# A nanobody on the helical face of a PIN domain nuclease

## The surface being covered

The binder covers a mostly helical face of the target, with a greasy groove at its center, a tryptophan on one side, an exposed arginine on the other, and acidic and basic side chains around the rim. The target is a PIN domain nuclease from a Verrucomicrobiota bacterium; PIN domains are a widespread family of nucleases, many of which cut RNA. The binder is a nanobody of 119 residues. Residues are numbered in sequence along each chain, not by an antibody scheme.

Target sequence: MATTRARRVGMTGLLDTNVALYLLGGRLAARLPTGSYGVSVITEMELLAWPSLTTEEEKKVRQFLGQLVICELTPTIRARAVQLRREQHLKLPDAVVCATAMEFGVELWTNDTTLAKVPGLACRAVNLLA

Starting nanobody: QVQLVESGGGLVQAGGSLRLSCAASGITSPIIIMGWYRQAPGKERELVAGILARNGDTYYADSVKGRFTISRDNAKNTVYLQMNSLKPEDTAVYYCAASTLRDSGQLYWGQGTQVTVSS

The two are predicted to dock like this:
């Protein structure tokens, strides 16, 4: 059932912004399993909107993002995010991230226990370096 | 380079509270993560709590969740650890740590501050 969407994109999982930042910061205890990982445009914008980046730092952020699938905010994802915000009382950025993972049919990699409770959302926690 | 200076450690009775501070200076690249680690005698250094500088989200070791709170004053580049309901097993040297965007695979460490919790 979920194979059509996952096979079409080939994505292994979606990272929330915190997990993407842990990955960028070198704080994950284990390397991500081999695969293709994505982020929502919310995460892309949050990283690129870092205040006062130098040219070299912006290049580093763009190189990092270039290793990820950037999941666009489609009309279908927007509609699902609105529904999640109404029904689950999620802040809008979280609703977009959850809706993105649901539309791609992949696990959301997150340590946020509130998101792990969203019906129909598969979540996977990460371990941080001790 | 980034320099981290901890303060606020000391001796306290079980059930008491302490607040640790970590001041960061020499910042030439955005901080990604700041956090607290601890090391008790004869044990490995372990994560206590961390905060993502970009968005303020926090994370905690299970052993301190509900008792400790990490926070950050963005204007002062200072991170705090409020430690409540302290237990003798919280006795350790507490270290502040930070990762920056330019050196993202590397942690900068403070010198540590001793926390001793007596029964």
């Amino acid at each position: 059932m979920a194979t059509t969407r996952a096979r079409r994109v080939g994505m292994t999982g979606l990272l929330d912004t915190n997990v993407a930042l842990y990955l960028l910061g070198g704080r994950l205890a284990a390397r991500l399993p081999t695969g293709s990982y994505g982020v929502s445009v919310i995460t892309e914008m949050e990283l690129l909107a870092w205040p006062s980046l130098t040219t070299e730092e912006e290049k580093k952020v763009r190189q990092f993002l270039g290793q990820l699938v950037i999941c666009e905010l489609t009309p279908t994802i927007r509609a699902r995010a609105v529904q999640l915000r109404r029904e689950q009382h999620l802040k809008l950025p979280d609703a977009v991230v959850c809706a993105t993972a649901m539309e791609f049919g992949v696990e959301l990699w997150t340590n946020d226990t509130t998101l792990a409770k969203v019906p129909g959302l598969a979540c996977r926690a990460v371990n941080l370096l001790a | 380079q980034v320099q981290l200076v901890e303060s606020g450690g000391g001796l306290v009775q079980a059930g008491g509270s302490l607040r640790l501070s970590c001041a960061a200076s020499g910042i030439t690249s955005p901080i990604i993560i700041m956090g607290w680690y601890r090391q008790a005698p004869g044990k490995e250094r372990e994560l206590v709590a961390g905060i993502l500088a970009r968005n303020g989200d926090t994370y905690y070791a299970d052993s301190v969740k509900g008792r400790f709170t990490i926070s950050r004053d963005n204007a002062k580049n200072t991170v705090y650890l409020q430690m409540n309901s302290l237990k003798p097993e919280d006795t350790a040297v507490y270290y502040c740590a930070a990762s920056t965007l330019r050196d993202s695979g590397q942690l900068y460490w403070g010198q540590g501050t001793q926390v001793t919790v007596s029964s």

Structures and binding effects alike were computed here; nothing was measured in the laboratory.

In the starting model, CDR1 reached target Glu57, Trp50 and Arg27. CDR2 lay over Asn18, Leu21 and Tyr22. CDR3 ran along Leu24, Gly25, Glu57 and Lys60, while framework residues Tyr37 and Leu47 touched target Ala130. Each mutant below was compared with the working design, meaning the best design up to that point.

## Ser99 in CDR3 and Arg54 in CDR2

The first edit was Ser99→Gln, in CDR3. It was disfavored by the calculation, so the working design stayed as it was. Ser99 had hydrogen-bonded to the backbone of target Gly25. Gln99 kept that bond and also packed against Gly25, but binder Ile32 lost its contact with Gly25 and binder Ser104 lost its bond to the backbone of Leu24. The larger side chain may have crowded its neighbors.

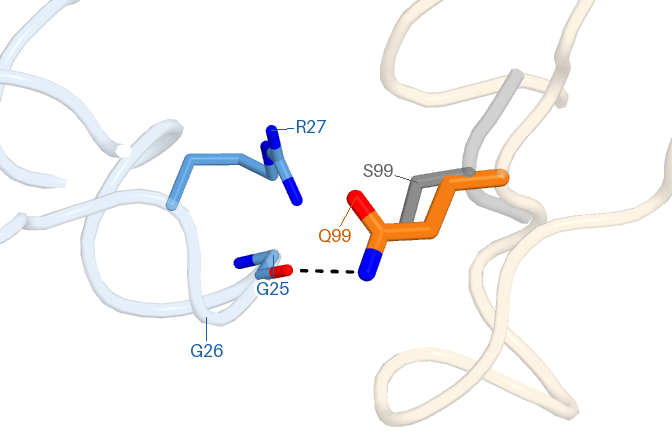
Ser99→Gln near target Gly25, Gly26 and Arg27, with the old side chain in gray, the new one in orange and the target in blue. Only one of the repeated predictions is pictured each time, with dashes for its possible hydrogen bonds; the text goes by what most predictions agree on, which may be fewer bonds.

Arg54→Tyr, in CDR2, came next. The calculation saw practically no difference, and Arg54 was retained. Arg54 had hydrogen-bonded to the backbone of target Glu46 and Ala49 while resting on Trp50. Tyr54 kept the Glu46 bond and the Trp50 contact, lost the Ala49 bond, and added packing on Leu21 and Glu46. The broad aromatic surface probably made up for the lost bond.

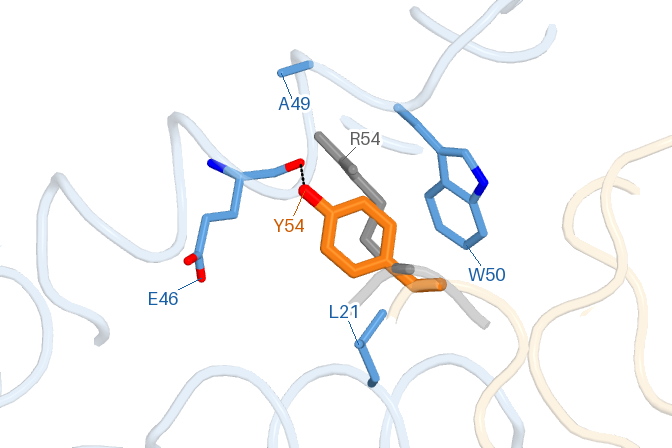
Arg54→Tyr beside target Leu21, Glu46, Ala49 and Trp50.

## CDR1 and its neighbors

Ile33→Lys changed a CDR1 residue, and the mutant was much less likely to bind, by the model. It was not carried forward. Ile33 had packed on target Tyr22 and Arg27; Lys33 could not be placed reliably. A likely reason is charge, since lysine brings a second positive group toward Arg27.

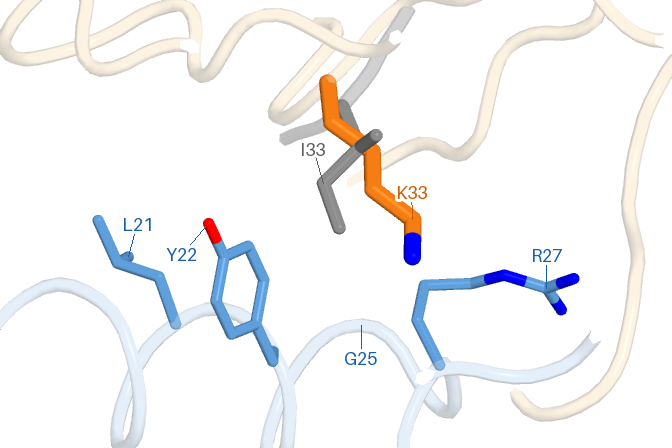
Ile33→Lys laid onto the earlier design's pose, with target Leu21, Tyr22, Gly25 and Arg27.

Ser29→Gln + Tyr59→Lys paired a CDR1 edit with one in CDR2. The pair was predicted to diminish binding greatly, and the working design was unchanged. Ser29 had hydrogen-bonded to target Glu57, and Tyr59 had packed on Tyr22 and Leu128. Neither new side chain settled into a dependable position. Lysine lacks tyrosine's aromatic surface, which may have mattered, but the pair cannot show how much each edit cost.

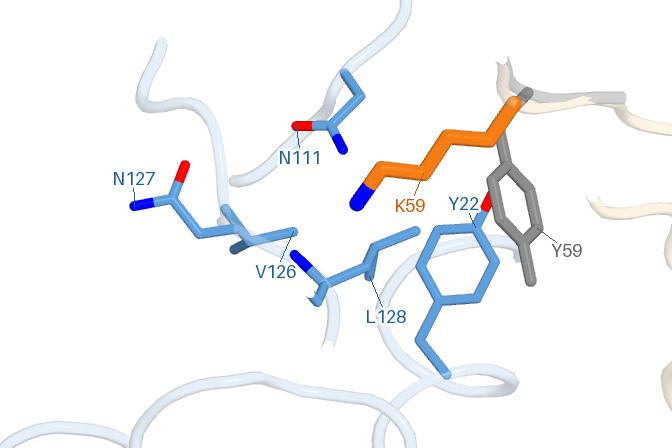
Tyr59→Lys laid onto the earlier design's pose, near target Tyr22, Asn111, Val126, Asn127 and Leu128.

Ser29→Leu tested the CDR1 position alone. It was strongly disfavored by the calculation and was dropped. The serine's hydrogen bond to target Glu57 disappeared, and the model gave Leu29 no trustworthy placement. Leucine is larger than serine and its side chain cannot hydrogen-bond, so it was probably a poor partner for an acidic residue.

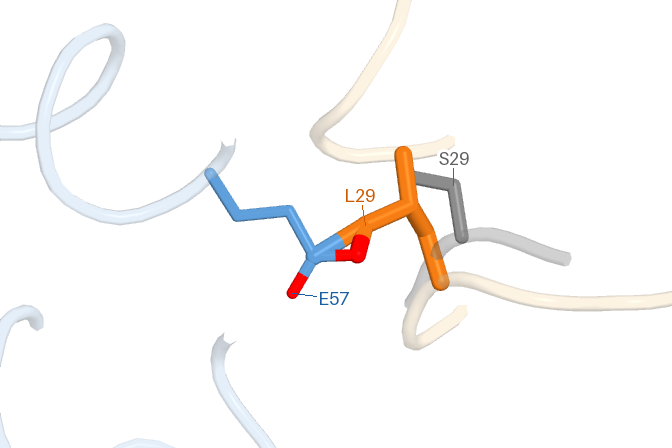
Ser29→Leu facing target Glu57.

Ser29→His + Ser104→Asn joined the same CDR1 position to one in CDR3. This mutant, too, was far less likely to bind, by the model, and neither edit was kept. Ser104 had hydrogen-bonded to Lys60 and to the backbone of Leu24 on the target, while Ser29 had held Glu57. Both replacements were left without a reliable pose. Both are bulkier than serine, which may have been the difficulty, though their shares remain unknown.

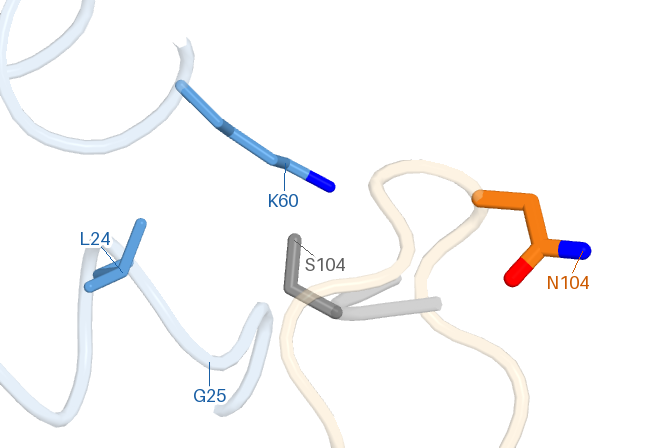
Ser104→Asn laid onto the earlier design's pose, near target Leu24, Gly25 and Lys60.

## The CDR2 contact with the groove and Trp50

Leu52→Met, in CDR2, was predicted to diminish binding by a large margin, and Leu52 stayed. Leu52 had packed on target Asn18, Leu21 and Tyr22. Met52 still touched Leu21 and Tyr22 but not Asn18, and binder Ile32 lost its contact with Gly25. These modest losses don't fully explain so large a drop.

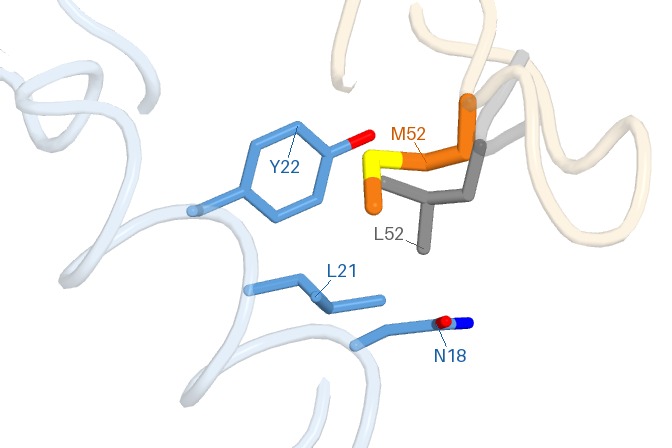
Leu52→Met over target Asn18, Leu21 and Tyr22.

Ile32→Arg + Arg54→Lys changed CDR1 and CDR2 together. The combination was heavily disfavored by the calculation and was set aside. Ile32 had packed on target Leu24, Gly25 and Trp50, and Arg54 had bonded to the backbone of Glu46 and Ala49 while touching Trp50. Neither replacement found a convincing position. Putting a charge where Ile32 had made nonpolar contacts is a plausible problem, but the two effects were not separated.

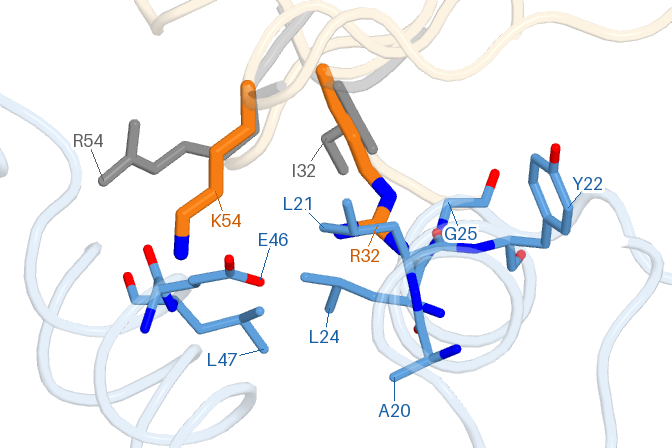
Ile32→Arg and Arg54→Lys laid onto the earlier design's pose, with target Ala20, Leu21, Tyr22, Leu24, Gly25, Glu46 and Leu47.

Ile32→Leu + Ile33→Glu altered two adjacent CDR1 residues. The mutant was more likely to bind, by the model, and both edits entered the working design. Leu32 kept its packing on target Trp50 but gave up Leu24 and Gly25. Glu33 traded the contact with Tyr22 for a salt bridge to Arg27, which it also packed against. The opposite charges offer a likely reason for the gain, although the pair leaves the part played by Leu32 open. Nearby, binder Asp57 switched its hydrogen bond from Asn18 to Tyr22, and binder Leu107 lost its contact with Arg27.

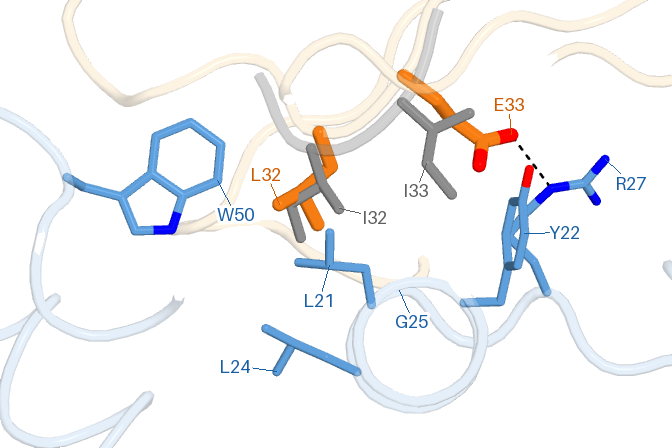
Ile32→Leu and Ile33→Glu near target Leu21, Tyr22, Leu24, Gly25, Arg27 and Trp50.

Arg54→Leu returned to the CDR2 position. It was predicted to boost binding, and Leu54 joined the working design. By this stage Arg54 packed on target Leu21 and Trp50 and bonded to the backbone of Glu46. Leu54 gave up that bond but packed on Leu21, Glu46, Leu47 and Trp50. A nonpolar side chain probably suited this largely greasy patch better. Binder Asp57 also returned to its bond with Asn18.

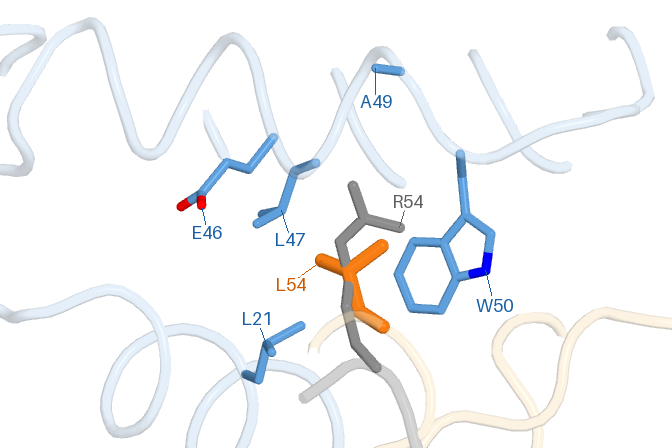
Arg54→Leu among target Leu21, Glu46, Leu47, Ala49 and Trp50.

Leu54→Val then trimmed that side chain. The calculation strongly disfavored it, and Leu54 remained. Val54 still packed on target Leu21, Glu46 and Trp50 but no longer reached Leu47; binder Pro30 gained a contact with Leu53. Valine's smaller size probably explains the lost contact, but that one loss seems too little to account for the whole drop.

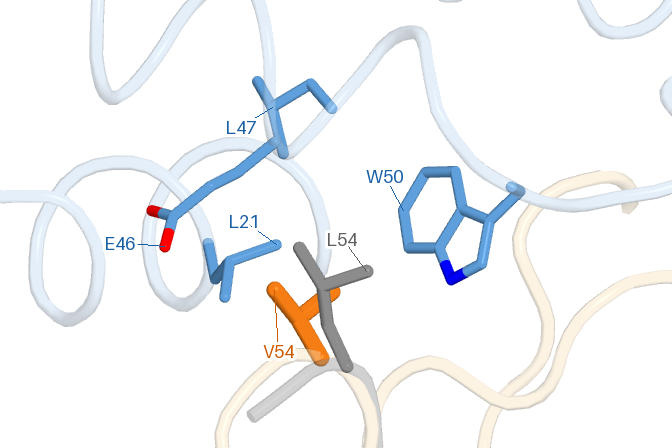
Leu54→Val beside target Leu21, Glu46, Leu47 and Trp50.

## The CDR3 tip, Arg27 and Glu57

Gly105→Gln, near the tip of CDR3, was favored by the calculation and became part of the working design. Gly105 had joined its backbone to that of target Gly25 through a hydrogen bond. In the new model that bond was replaced by packing of Gln105 on Gly25 and Gly26, and binder Ser104 gained a contact with Leu24. Glycine has no side chain to offer, so the added surface is a reasonable explanation.

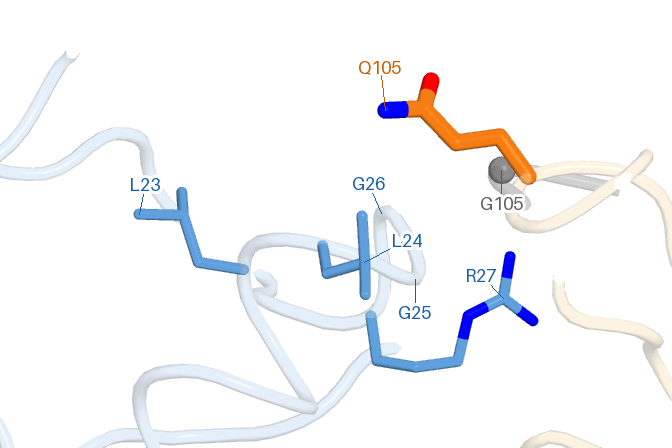
Gly105→Gln near target Leu23, Leu24, Gly25, Gly26 and Arg27.

Glu33→Gly removed the CDR1 acid while Leu32 stayed in place. The mutant was less likely to bind, by the model, and Glu33 was kept. Gly33 made no lasting contact with the target, so the salt bridge to Arg27 was gone. Gln105 gained a hydrogen bond to the backbone of Leu24 but lost its packing on Gly25 and Gly26, and binder Leu54 lost target Leu47. Losing the charge pair is the likeliest cause.

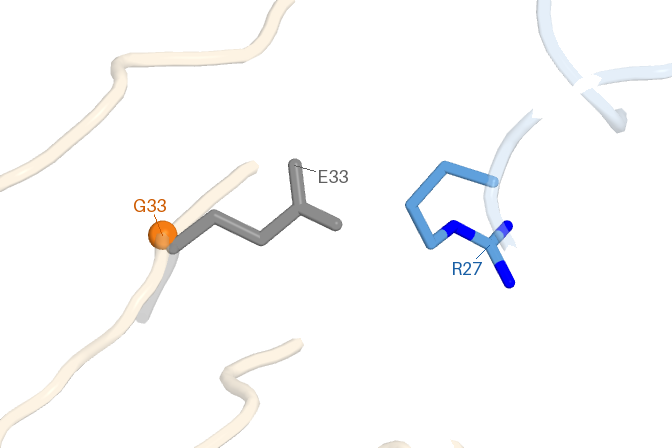
Glu33→Gly facing target Arg27.

Arg102→Lys, in CDR3, left predicted binding essentially unchanged, and the working design kept its arginine. Arg102 had formed a salt bridge with target Glu57, while its backbone hydrogen-bonded to Lys60. Lys102 kept only the backbone bond. Lysine preserves the positive charge, which may be enough beside an acidic residue even without the modelled salt bridge.

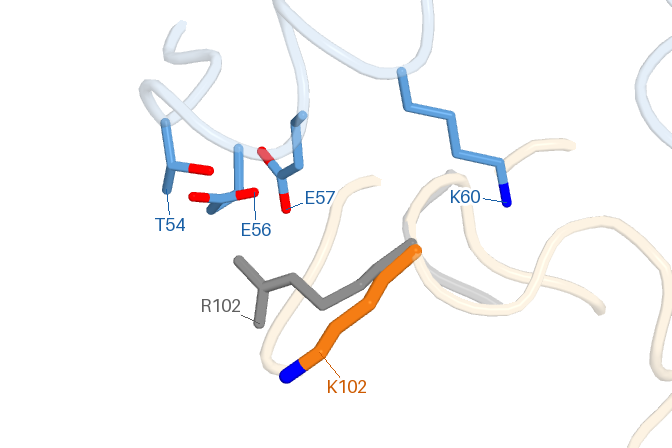
Arg102→Lys near target Thr54, Glu56, Glu57 and Lys60.

Ser29→Arg put a positive charge in CDR1, facing target Glu57. It was predicted to diminish binding severely and was not adopted. The serine's hydrogen bond gave way to only a marginal contact with Glu57. Arg102 lost its salt bridge to the same residue, Ser104 its packing on Leu24, and Gln105 its packing on Gly25. Opposite charge was evidently not enough in the model; arginine's bulk may have disturbed the neighboring contacts.

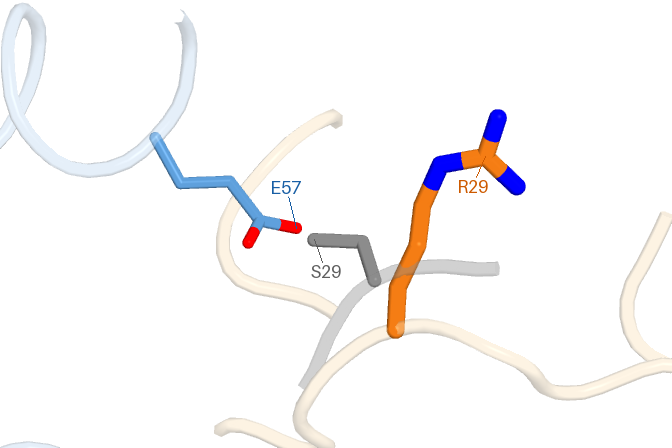
Ser29→Arg facing target Glu57.

## Paired edits across the loops

Asp57→Asn + Ser104→Tyr combined CDR2 and CDR3. The calculation disfavored the pair strongly, and both original residues stayed. Asn57 kept the hydrogen bond and packing that Asp57 had made with target Asn18. Tyr104 packed on Leu24 and Lys60 but lost serine's hydrogen bonds to Lys60 and the Leu24 backbone. Binder Leu101 also lost its backbone bond to Lys60, and Gln105 its packing on Gly25 and Gly26. The visible losses lay in CDR3, perhaps because tyrosine is so much larger, but the pair does not clear Asn57.

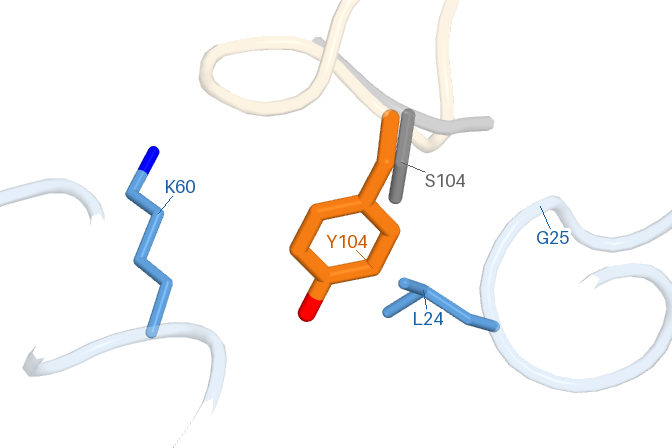
Ser104→Tyr near target Leu24, Gly25 and Lys60.

Leu32→Glu + Leu54→Ala changed the two leucines that packed on target Trp50. The mutant was far less likely to bind, by the model, and both leucines were retained. Neither new side chain had a dependable pose. Glutamate replaced a nonpolar side chain with a charged one, and alanine left much less surface to pack, so either could have contributed.

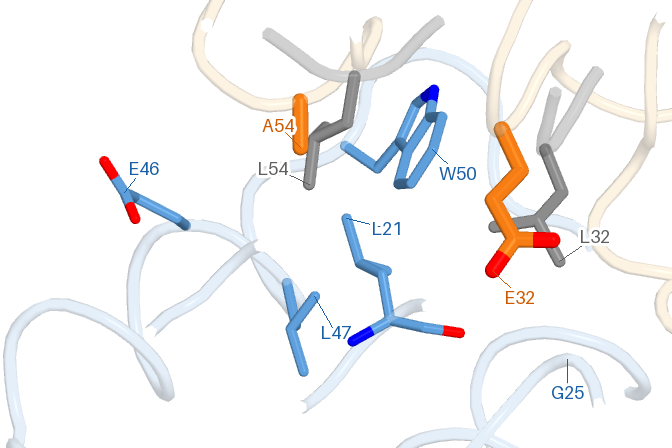
Leu32→Glu and Leu54→Ala near target Leu21, Gly25, Glu46, Leu47 and Trp50.

Leu52→Gln + Tyr59→Asp changed two CDR2 residues over the groove. Together they were predicted to diminish binding, and the working design was left alone. Gln52 hydrogen-bonded to the backbone of target Asn18 and still packed on Leu21 and Tyr22. Asp59 formed a salt bridge with Arg27 and kept Leu128, but lost Tyr22. Elsewhere, binder Tyr37 lost Ala130 and binder Leu54 lost target Leu47. The new polar contacts perhaps did not repay the nonpolar surface given up.

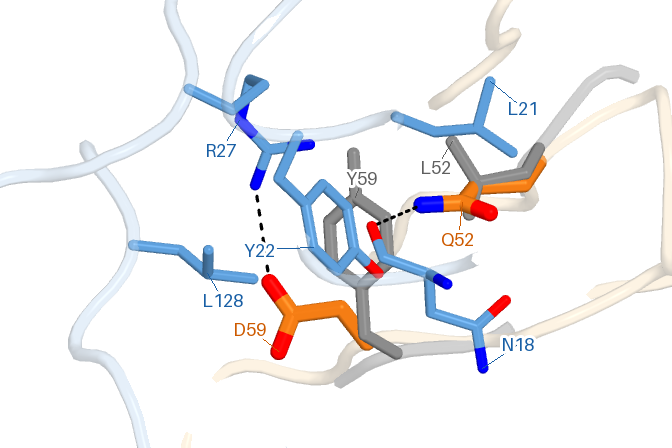
Leu52→Gln and Tyr59→Asp near target Asn18, Leu21, Tyr22, Arg27 and Leu128.

## The complete interface

The best design carried Ile32→Leu, Ile33→Glu, Arg54→Leu and Gly105→Gln. The calculation favored it strongly over the starting nanobody, and its modelled interface was confident. Whether it binds in reality is unknown.

Final nanobody: QVQLVESGGGLVQAGGSLRLSCAASGITSPILEMGWYRQAPGKERELVAGILALNGDTYYADSVKGRFTISRDNAKNTVYLQMNSLKPEDTAVYYCAASTLRDSQQLYWGQGTQVTVSS

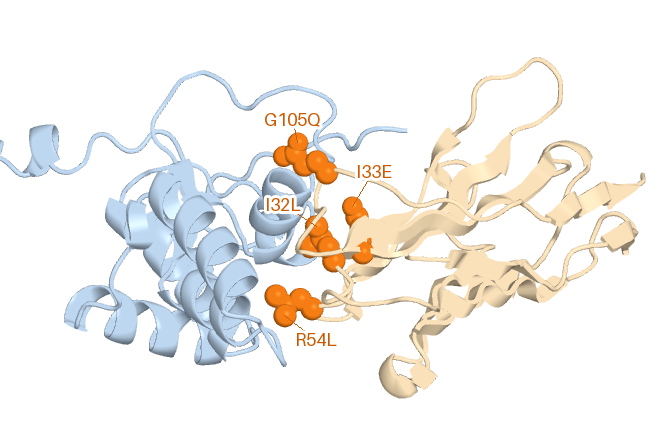
The whole final complex, with the target in pale blue, the binder in pale orange and the side chains that differ from the start as orange spheres.

## What this target wants from a binder

The predictions favored a nonpolar center with well-placed polar contacts around it. At position 54, leucine did best against target Leu21, Glu46, Leu47 and Trp50. Valine was much worse, alanine failed as part of a pair, and tyrosine merely matched the original arginine. Position 52 favored leucine over Asn18, Leu21 and Tyr22; even methionine was costly, and glutamine fared poorly in a pair. Tyr59 is best kept for Tyr22 and Leu128, though its replacements were tested only alongside other edits. Position 32 appears to want a nonpolar side chain near Trp50, but that too rests on paired edits.

Around this center, position 33 called for an acid to meet target Arg27: lysine was strongly disfavored, and removing glutamate cost predicted binding. Position 29 called for a small serine beside Glu57. Every larger replacement there did badly, whether alone or in a pair, including a positively charged one. Position 102 accepted either arginine or lysine.

In CDR3, glutamine at position 105 was favored for packing on Gly25 and Gly26, whereas glutamine at position 99 was not. Ser104 looks worth keeping for Leu24 and Lys60, though its replacements were never tested alone. The main things to avoid are a positive charge near Arg27, bulk at position 29, and shortened or charged side chains over the Trp50 patch.